The target was a PemK/MazF family toxin.

Target sequence: MRKGEVWVYYDRDSQKLRPAVVVGNKLLETDNDVVIAKLTSHEPRNEYDIKLEKWKEYGLRNESTVRCSKLFTLKEHELRFYVAQIDEEMTEKIKQTITRYILD

Starting nanobody (VHH), numbered sequentially along the chain: EVQLVESGGGLVQAGGSLRLSCAASGSISNIRVMGWYRQAPGKQRVVVASIANNGILYYSNSVKGRFTISRDNAKNTVYLQMNSLKPEDTAVYYCWLATYELEEYWGQGTQVTVSS

Structure prediction before any mutation:
């Protein structure tokens, strides 16, 4: 799994499959986790939300927003299937927005 | 409602090959992705490979170059060709699919045992 990949994962809280963007994939001998940022079909609600204008090109079914403030640690087995790779420019924007969210 | 039936598991020597098949039946018009998971003894079920309706493929790093997923759309059947098998490939292999509504369906699993 690489940063900027879109996956569908099982969300235990809602008990549904949901889309997400992989934003952290560092493998450690002690930890084998993946960090994701949630995708939503809602319009951006704050400065840490990024609208994916190319959602169709990515193979998403709806307009999608990356919520850079909604970060979750998942085990690799909680990811169900690969959807697509977000382009490098947008992936970098997502990473920078997450960094700003954490530091602000 | 969708039903999944796996076949092709069994015992094989290391370096050998097996081909798994999984046929989907029932309300099959809305399949988005089909694939294979495996569960080794004492481990969690993990994705092995998937094939999306739009042709996008995924392979786990542990099977890349050795396993090939394919699909016969006319039969709603997915195949997993497993070459160069290793003892660490020993697991129960589950067929799986998800619909465009993101509903999941799982097969009962088929045992693959790779002896050294």
């Amino acid at each position: 799994m690489r940063k900027g990949e879109v996956w569908v994962y099982y969300d235990r809280d809602s008990q549904k499959l949901r889309p997400a963007v992989v934003v952290g994939n560092k493998l450690l001998e002690t930890d084998n986790d993946v960090v994701i940022a949630k995708l939503t079909s809602h319009e951006p609600r704050n400065e840490y939300d990024i609208k994916l204008e190319k959602w169709k090109e990515y193979g998403l079914r709806n307009e999608s927003t990356v919520r850079c403030s909604k970060l979750f640690t998942l085990k690799e087995h909680e990811l169900r299937f690969y959807v697509a790779q977000i382009d490098e420019e947008m992936t970098e924007k997502i990473k920078q927005t997450i960094t700003r969210y954490i530091l602000d | 409602e969708v039903q999944l039936v796996e076949s092709g598991g069994g015992l094989v020597q290391a370096g050998g090959s097996l081909r798994l098949s999984c046929a989907a039946s029932g309300s099959i018009s809305n399949i988005r992705v089909m694939g294979w998971y495996r569960q080794a003894p004492g481990k969690q079920r993990v994705v092995v490979a998937s094939i999306a309706n739009n042709g996008i493929l995924y392979y786990s790093n542990s099977v890349k170059g050795r396993f090939t997923i394919s699909r016969d759309n006319a039969k709603n059947t997915v195949y997993l060709q497993m070459n160069s098998l290793k003892p660490e490939d020993t697991a129960v292999y589950y067929c799986w699919l998800a619909t465009y509504e993101l509903e999941e369906y799982w097969g009962q699993g088929t045992q693959v045992t790779v002896s050294s």

All structures and effects on binding were computed rather than measured, and may be mistaken.

The first variant carried p.Arg32Leu in CDR1, where the binder's arginine lay against target Phe81. The predicted binding outlook was likely negative. Leucine only grazed Phe81, and binder Tyr37, Trp96 and Glu104 stopped packing against target Arg80. The shorter side chain may have let the binder settle less snugly, and the starting design remained the current lead.

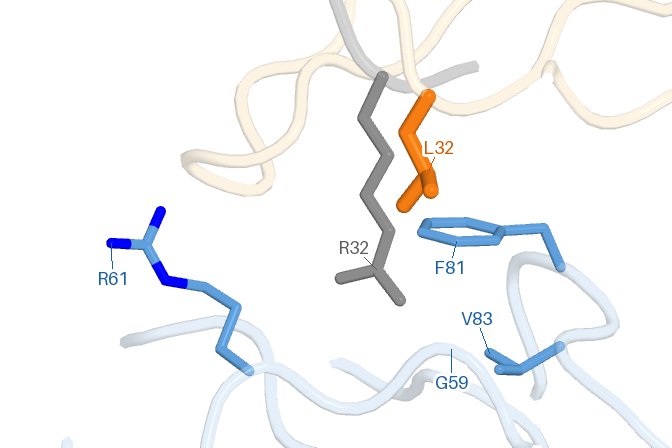
Binder p.Arg32Leu (old side chain gray, new orange) with target Gly59, Arg61, Phe81 and Val83 (blue). Throughout, dashed lines are the polar contacts of just the one model drawn; the text follows the consensus of the predictions, so the two can differ.

The edit p.Glu104Asp shortened a CDR3 glutamate that touched target Leu17 and Arg80 and formed a salt bridge with the latter. Its predicted affinity class was compromised. Aspartate kept the salt bridge and the Leu17 contact, but neither it nor binder Trp96 packed against Arg80, suggesting that glutamate's reach mattered beyond its charge.

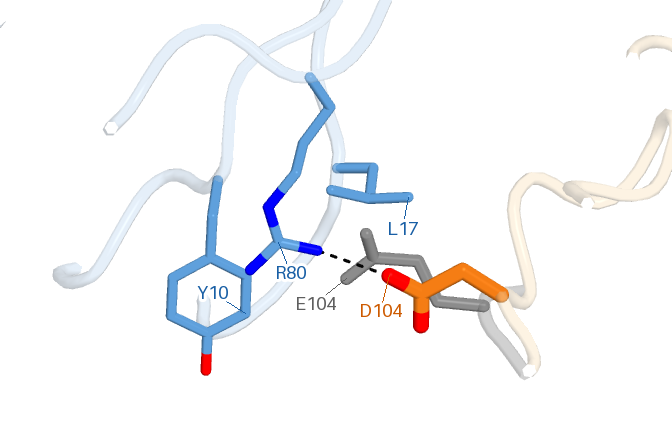
Binder p.Glu104Asp with target Tyr10, Leu17 and Arg80.

In CDR3, p.Trp96Gln replaced a ring that rested on target Arg80 and Phe81. The model suggested that this left affinity lower than before. Glutamine scarcely reached either residue, and binder Arg32 lost its packing against Phe81. A flexible amide was presumably a poor substitute for a broad aromatic face.

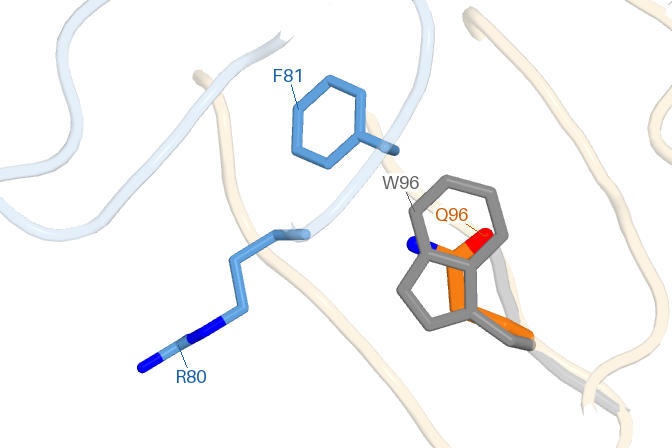
Binder p.Trp96Gln with target Arg80 and Phe81, the old binder superimposed on the new pose.

The next variant, p.Leu102Met, altered a CDR3 leucine in contact with target Val8, Leu17 and Phe81. As modelled, it probably bound about as tightly, and it was not retained. Methionine kept Val8 and Leu17 but not Phe81, so another hydrophobic side chain of similar bulk seemed acceptable.

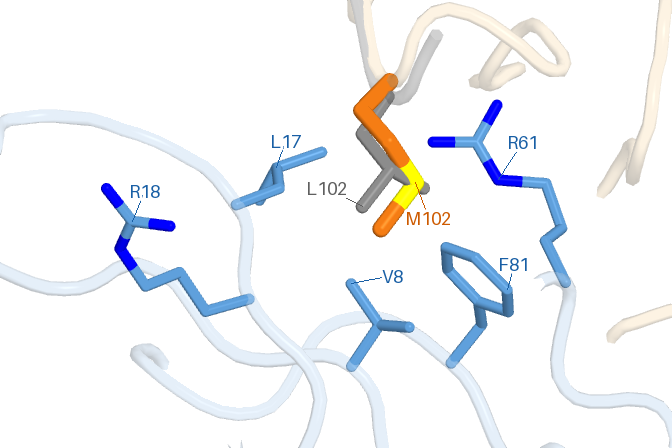
Binder p.Leu102Met with target Val8, Leu17, Arg18, Arg61 and Phe81.

The edits p.Tyr58Ala and p.Leu102Val came together. Binder Tyr58, in CDR2, had lain against target Trp7 and Tyr82, and binder Leu102 against target Val8, Leu17 and Phe81. The predicted outlook was strongly negative. The binder could not be placed reliably, so new contacts were unknown. Shrinking both side chains may have removed too much nonpolar surface, although their shares could not be separated.

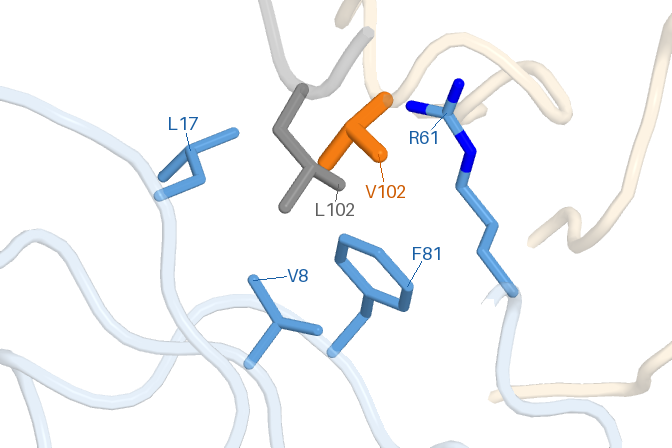
Binder p.Leu102Val with target Val8, Leu17, Arg61 and Phe81.

With p.Arg32Trp, an aromatic residue replaced the CDR1 arginine that touched target Phe81. The computed affinity class was improved, and this variant became the current lead. Tryptophan contacted target Val8, Arg61, Phe81 and Val83 and hydrogen-bonded to the backbone of target Gly59. Binder Leu102 exchanged Phe81 for Arg61, while binder Trp96 lost its packing against target Arg80. The indole probably suited this site by combining a wide nonpolar surface with a hydrogen-bond donor.

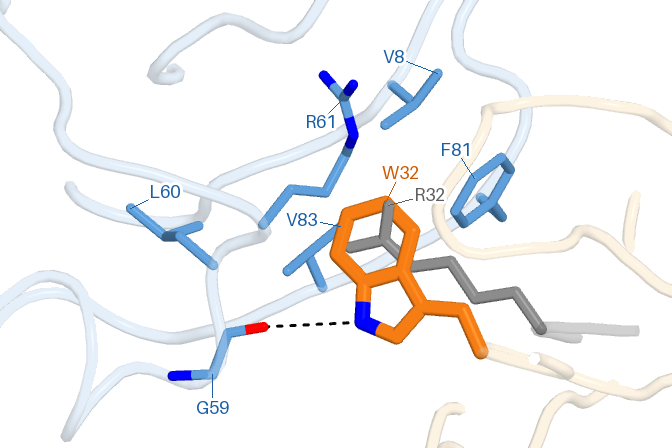
Binder p.Arg32Trp with target Val8, Gly59, Leu60, Arg61, Phe81 and Val83.

The following variant combined p.Trp32Met and p.Leu102Ile. The tryptophan had engaged target Val8, Gly59, Arg61, Phe81 and Val83, and the leucine target Val8, Leu17 and Arg61. The model put affinity far below that of the current lead. Methionine kept only Phe81 and Val83, and isoleucine traded Arg61 for Phe81. Target Arg61 gained a salt bridge with binder Glu101 but lost a hydrogen bond with the backbone of binder Tyr100. Loss of the indole was a plausible cause, though neither edit was isolated.

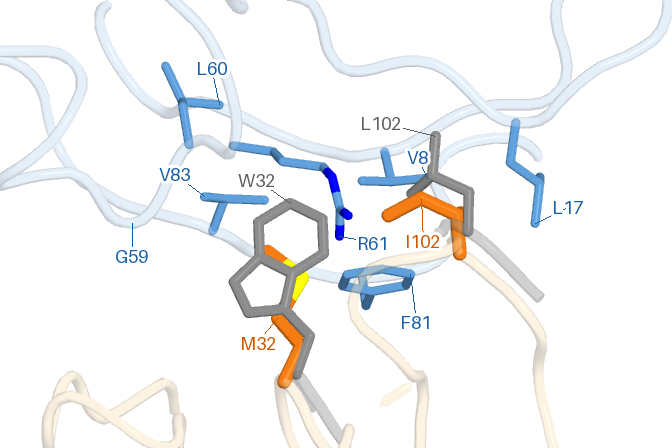
Binder p.Trp32Met and p.Leu102Ile with target Val8, Leu17, Gly59, Leu60, Arg61, Phe81 and Val83.

Next, p.Tyr58Phe removed the hydroxyl from the binder ring beside target Trp7 and Tyr82, while p.Leu102Gln replaced the leucine touching target Val8, Leu17 and Arg61. By prediction, the pair probably left the binder holding less tightly. Phenylalanine preserved the aromatic contacts. Glutamine instead lay against target Lys16 and hydrogen-bonded to the Leu17 backbone, and binder Trp32 lost Arg61. The contacts pointed toward lost hydrophobic packing at position 102, without excluding a role for the hydroxyl.

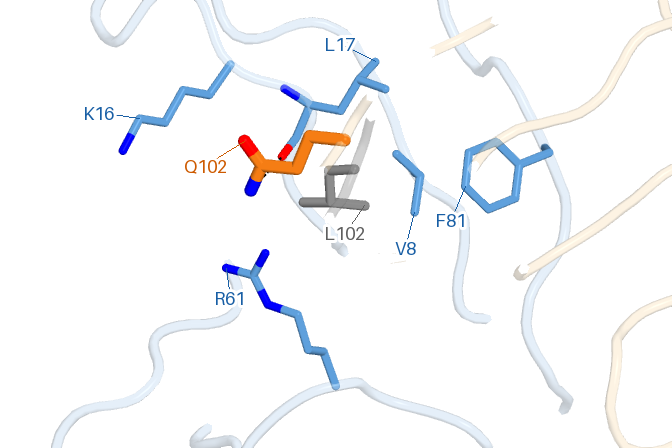
Binder p.Leu102Gln with target Val8, Lys16, Leu17, Arg61 and Phe81.

The edit p.Tyr100Trp enlarged a CDR3 residue that met target Arg61 through packing and a backbone hydrogen bond. Its computed outlook was likely neutral, and the current lead stood. Tryptophan still lay against Arg61, but the hydrogen bond disappeared, as did the contact between binder Leu102 and Arg61. The larger ring may have offset these losses.

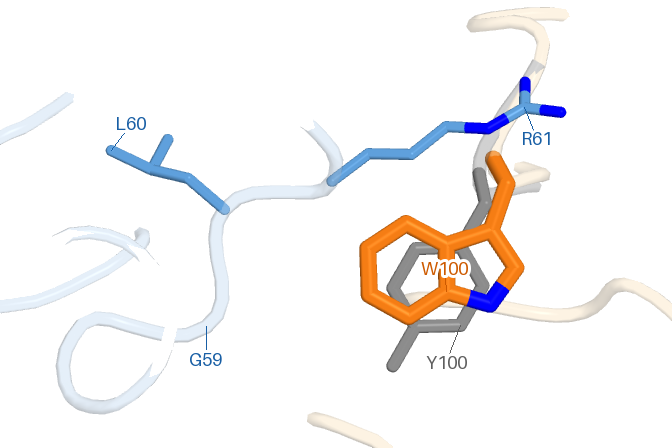
Binder p.Tyr100Trp with target Gly59, Leu60 and Arg61.

Another variant paired p.Trp32Leu, at the residue spanning target Val8, Gly59, Arg61, Phe81 and Val83, with p.Tyr58Arg, at the residue against target Trp7 and Tyr82. Its predicted affinity class was severely compromised. Arginine kept the tyrosine's partners and added a salt bridge with target Glu5, but leucine merely brushed Phe81, and binder Leu102 lost Arg61. The vacated tryptophan site seemed the likelier cause, although both edits could have contributed.

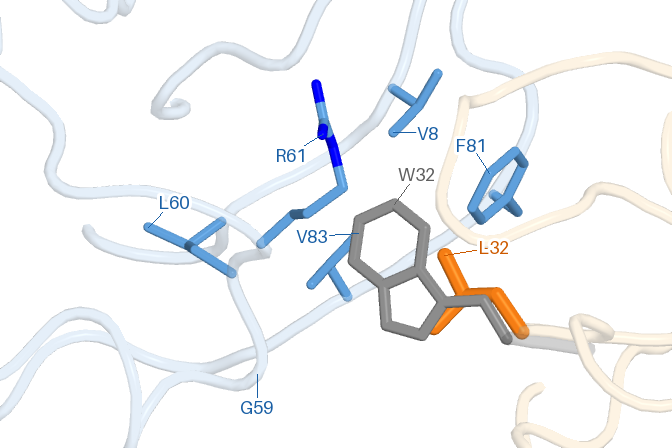
Binder p.Trp32Leu with target Val8, Gly59, Leu60, Arg61, Phe81 and Val83.

In CDR2, p.Leu57Glu put a charge on a residue with only marginal contact to target Tyr82. The model suggested that affinity stayed about where it was, and the edit was not kept. Glutamate was equally peripheral, which probably explained the tolerance.

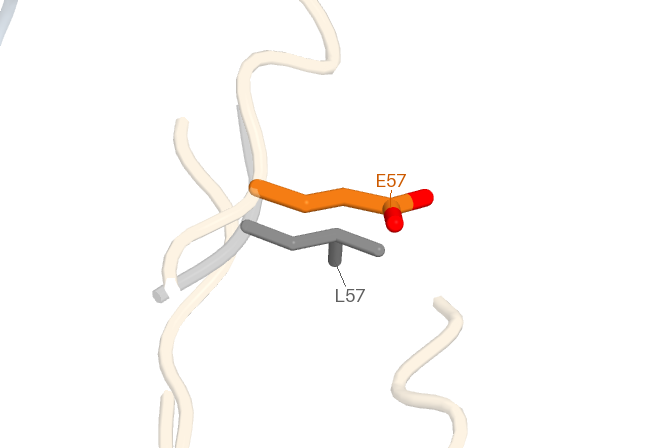
Binder p.Leu57Glu, with no target residue near enough to be drawn.

The edit p.Asn54Gln lengthened a CDR2 residue that skimmed target Tyr58 and Gly59. In the model, it probably left the binder attached less tightly. Glutamine made no persistent contact with the target. The shorter amide may have fitted better, but such faint contacts did not really explain the result.

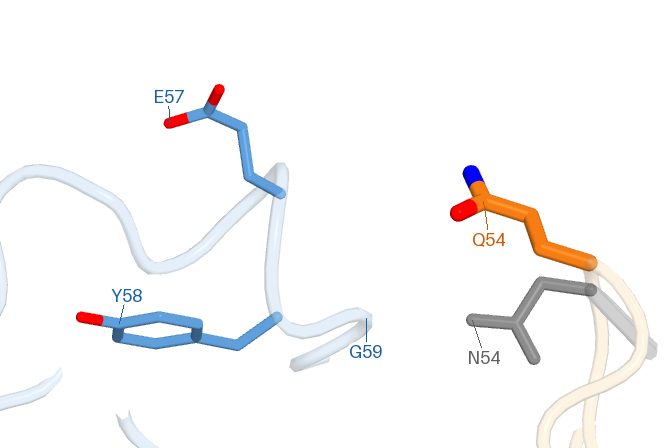
Binder p.Asn54Gln with target Glu57, Tyr58 and Gly59.

With p.Tyr100Asp, an acid replaced the CDR3 tyrosine whose packing and backbone hydrogen bond engaged target Arg61. The predicted outlook was likely neutral, leaving the current lead unchanged. Aspartate packed against Arg61 and formed a salt bridge with it. Meanwhile, binder Trp32 lost target Val8 and its bond to target Gly59, and binder Leu102 moved from Arg61 to target Phe81. The charge pairing may have been cancelled by these neighboring losses.

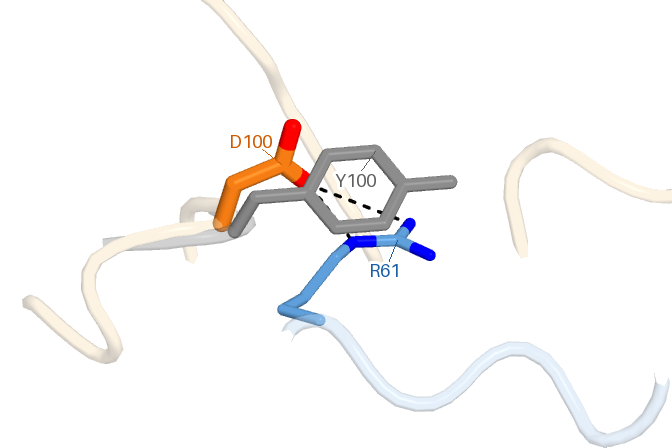
Binder p.Tyr100Asp with target Arg61.

The edits p.Leu57Phe and p.Leu102Gln were then combined. The former leucine hardly reached target Tyr82, whereas the latter touched target Val8, Leu17 and Arg61. Computed affinity was classed as severely compromised. Phenylalanine remained marginal, glutamine retained only Leu17 while hydrogen-bonding to its backbone, and binder Trp32 lost Arg61. A polar residue at position 102 again seemed unfavorable, but it was never tested alone, and the contacts did not explain why this pair fared worse than the earlier glutamine pair.

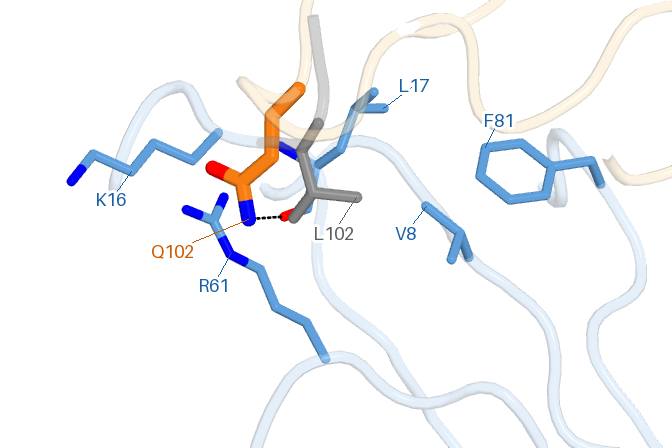
Binder p.Leu102Gln with target Val8, Lys16, Leu17, Arg61 and Phe81.

The edit p.Ala98Trp added bulk to a CDR3 residue adjoining target Phe81. The model indicated that affinity remained much as before, and alanine was retained. Tryptophan reached target Leu17 as well as Phe81, and binder Ile56 gained target Ala84. However, binder Leu102 lost target Val8 and binder Glu104 lost Leu17, so the ring appeared to redistribute packing without net benefit.

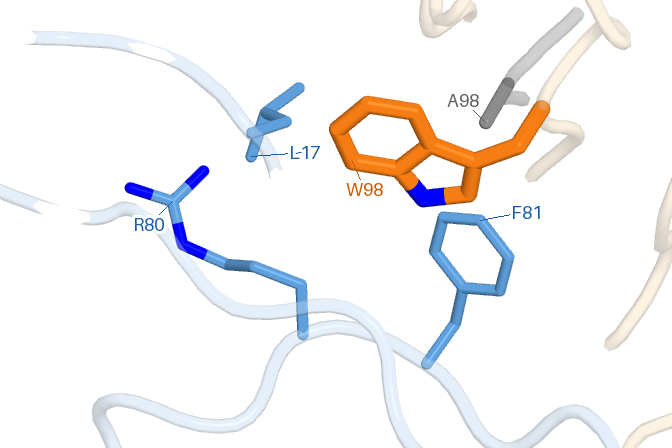
Binder p.Ala98Trp with target Leu17, Arg80 and Phe81.

In CDR2, p.Ile56Val trimmed a side chain resting on target Tyr82. As predicted by the model, it probably left the binder holding the target more tightly, and the variant became the current lead. Valine touched the same residue, so the contacts did not account for the gain. The smaller branched side chain may simply have fitted more easily.

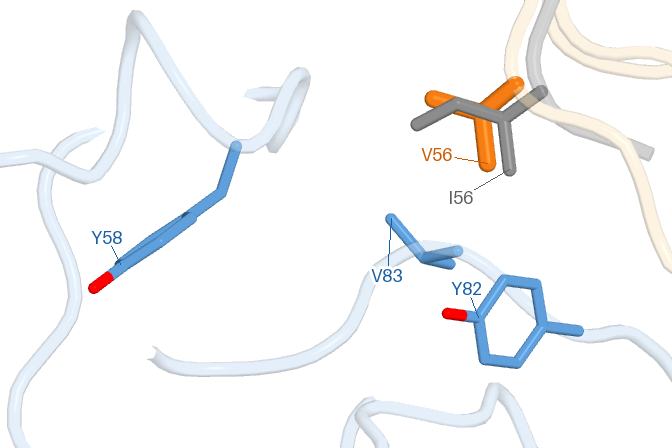
Binder p.Ile56Val with target Tyr58, Tyr82 and Val83.

The next variant joined p.Val33Ala, at a CDR1 residue against target Phe81, with p.Tyr100Trp, at the residue packed and backbone-bonded to target Arg61. The predicted outlook was likely positive, and both edits entered the current lead. Both positions kept their interactions. Binder Trp96 and Trp106 gained packing against target Arg80, and binder Leu102 formed a backbone-to-backbone hydrogen bond with target Leu17, while binder Trp32 lost target Leu60 and Val83. The pair may have let the binder reseat. Although p.Tyr100Trp alone had been neutral on an earlier lead, p.Val33Ala was never isolated, so neither could take sole credit.

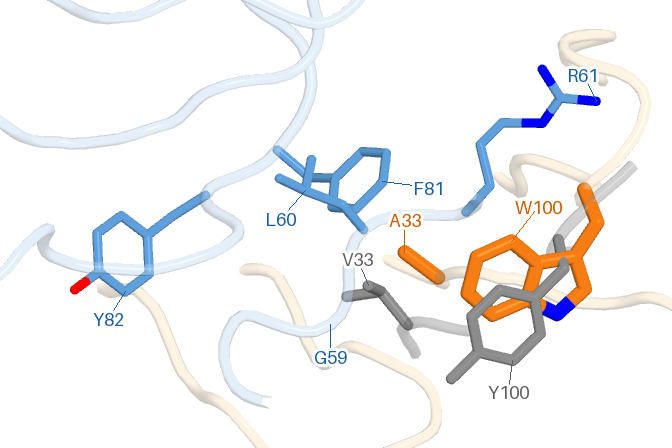
Binder p.Tyr100Trp and p.Val33Ala with target Gly59, Leu60, Arg61, Phe81 and Tyr82.

The edit p.Leu102Ala truncated the leucine that now touched target Leu17 and Arg61 and shared a backbone hydrogen bond with Leu17. Its modelled affinity class was compromised. Alanine kept both interactions with Leu17 and touched target Lys16, but lost Arg61. Binder Trp96 gained Leu17 and binder Glu104 gained target Tyr10, apparently without making up for the missing hydrophobic bulk.

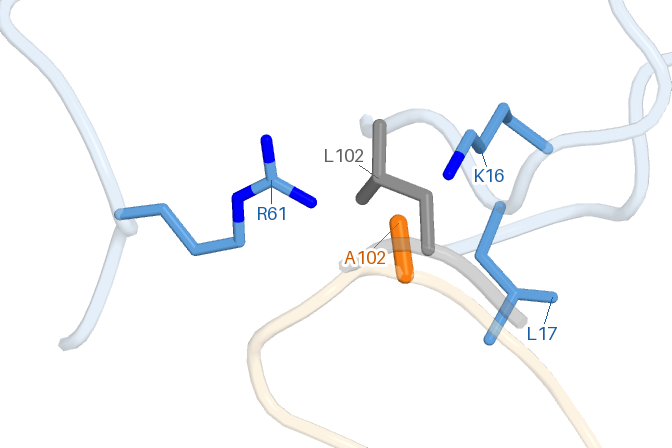
Binder p.Leu102Ala with target Lys16, Leu17 and Arg61.

With p.Trp32Ile, a branched aliphatic residue replaced the tryptophan that lay against target Val8, Arg61 and Phe81 and bonded to the backbone of target Gly59. The model suggested that affinity fell far lower than before. Isoleucine reached only Phe81, and binder Leu102 lost both Arg61 and its backbone bond with target Leu17. The indole thus appeared to fill its own site and also to support the neighboring CDR3 contacts.

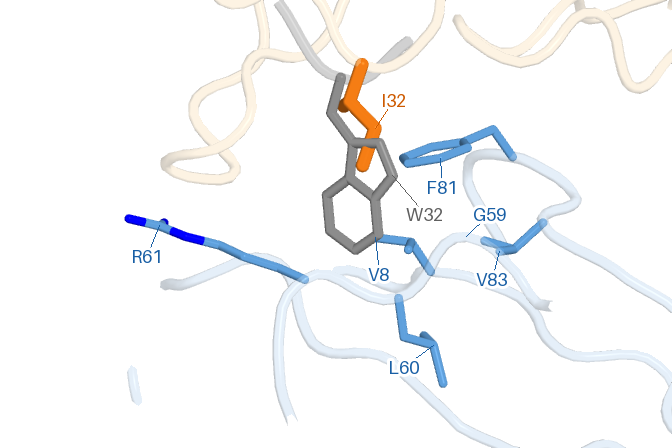
Binder p.Trp32Ile with target Val8, Gly59, Leu60, Arg61, Phe81 and Val83.

The best design carried p.Arg32Trp, p.Val33Ala, p.Ile56Val and p.Tyr100Trp. Its predicted binding was far better than that of the starting design, and its interface was modelled with confidence.

Final sequence: EVQLVESGGGLVQAGGSLRLSCAASGSISNIWAMGWYRQAPGKQRVVVASIANNGVLYYSNSVKGRFTISRDNAKNTVYLQMNSLKPEDTAVYYCWLATWELEEYWGQGTQVTVSS

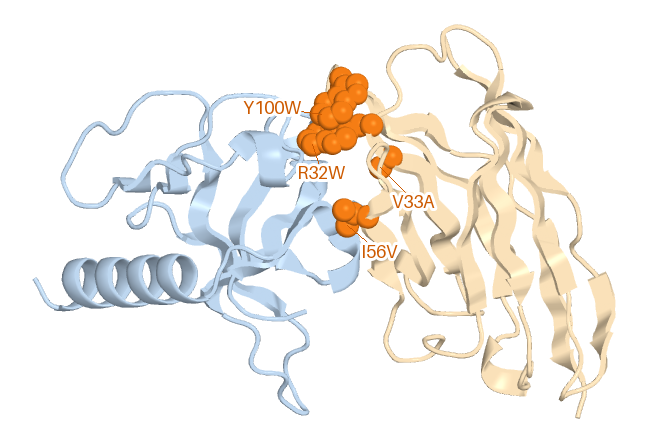
The whole final complex, with the target pale blue, the binder pale orange and the side chains that differ from the start as orange spheres.

Overall, the predictions favored a binder that surrounded target Phe81, here through binder Trp32, Ala33, Ser50, Trp96 and Ala98. The clearest preference was for tryptophan at binder position 32, which also reached target Val8, Gly59 and Arg61. Target Arg80 was best served by the aromatic Trp96 and the long acidic Glu104 of the binder, flanked by framework Tyr37 and Trp106. Binder position 102 favored a sizeable hydrophobic residue, leucine or methionine, beside target Leu17. In CDR2, binder Tyr58 covered target Trp7 and Tyr82, with the compact Val56 preferred alongside it. Binder positions 57, 98 and 100 tolerated the single edits tried, and a small Ala33 was favored together with Trp100.

The predictions argued against aliphatic residues at binder position 32, glutamine at 54 or 96, aspartate at 104 and alanine at 102. Polar or beta-branched residues at 102 and replacements of binder Tyr58 were also disfavored, though only in paired edits. A new salt bridge or hydrogen bond brought no predicted gain in variants that gave up the tryptophan at 32 or the hydrophobic side chain at 102.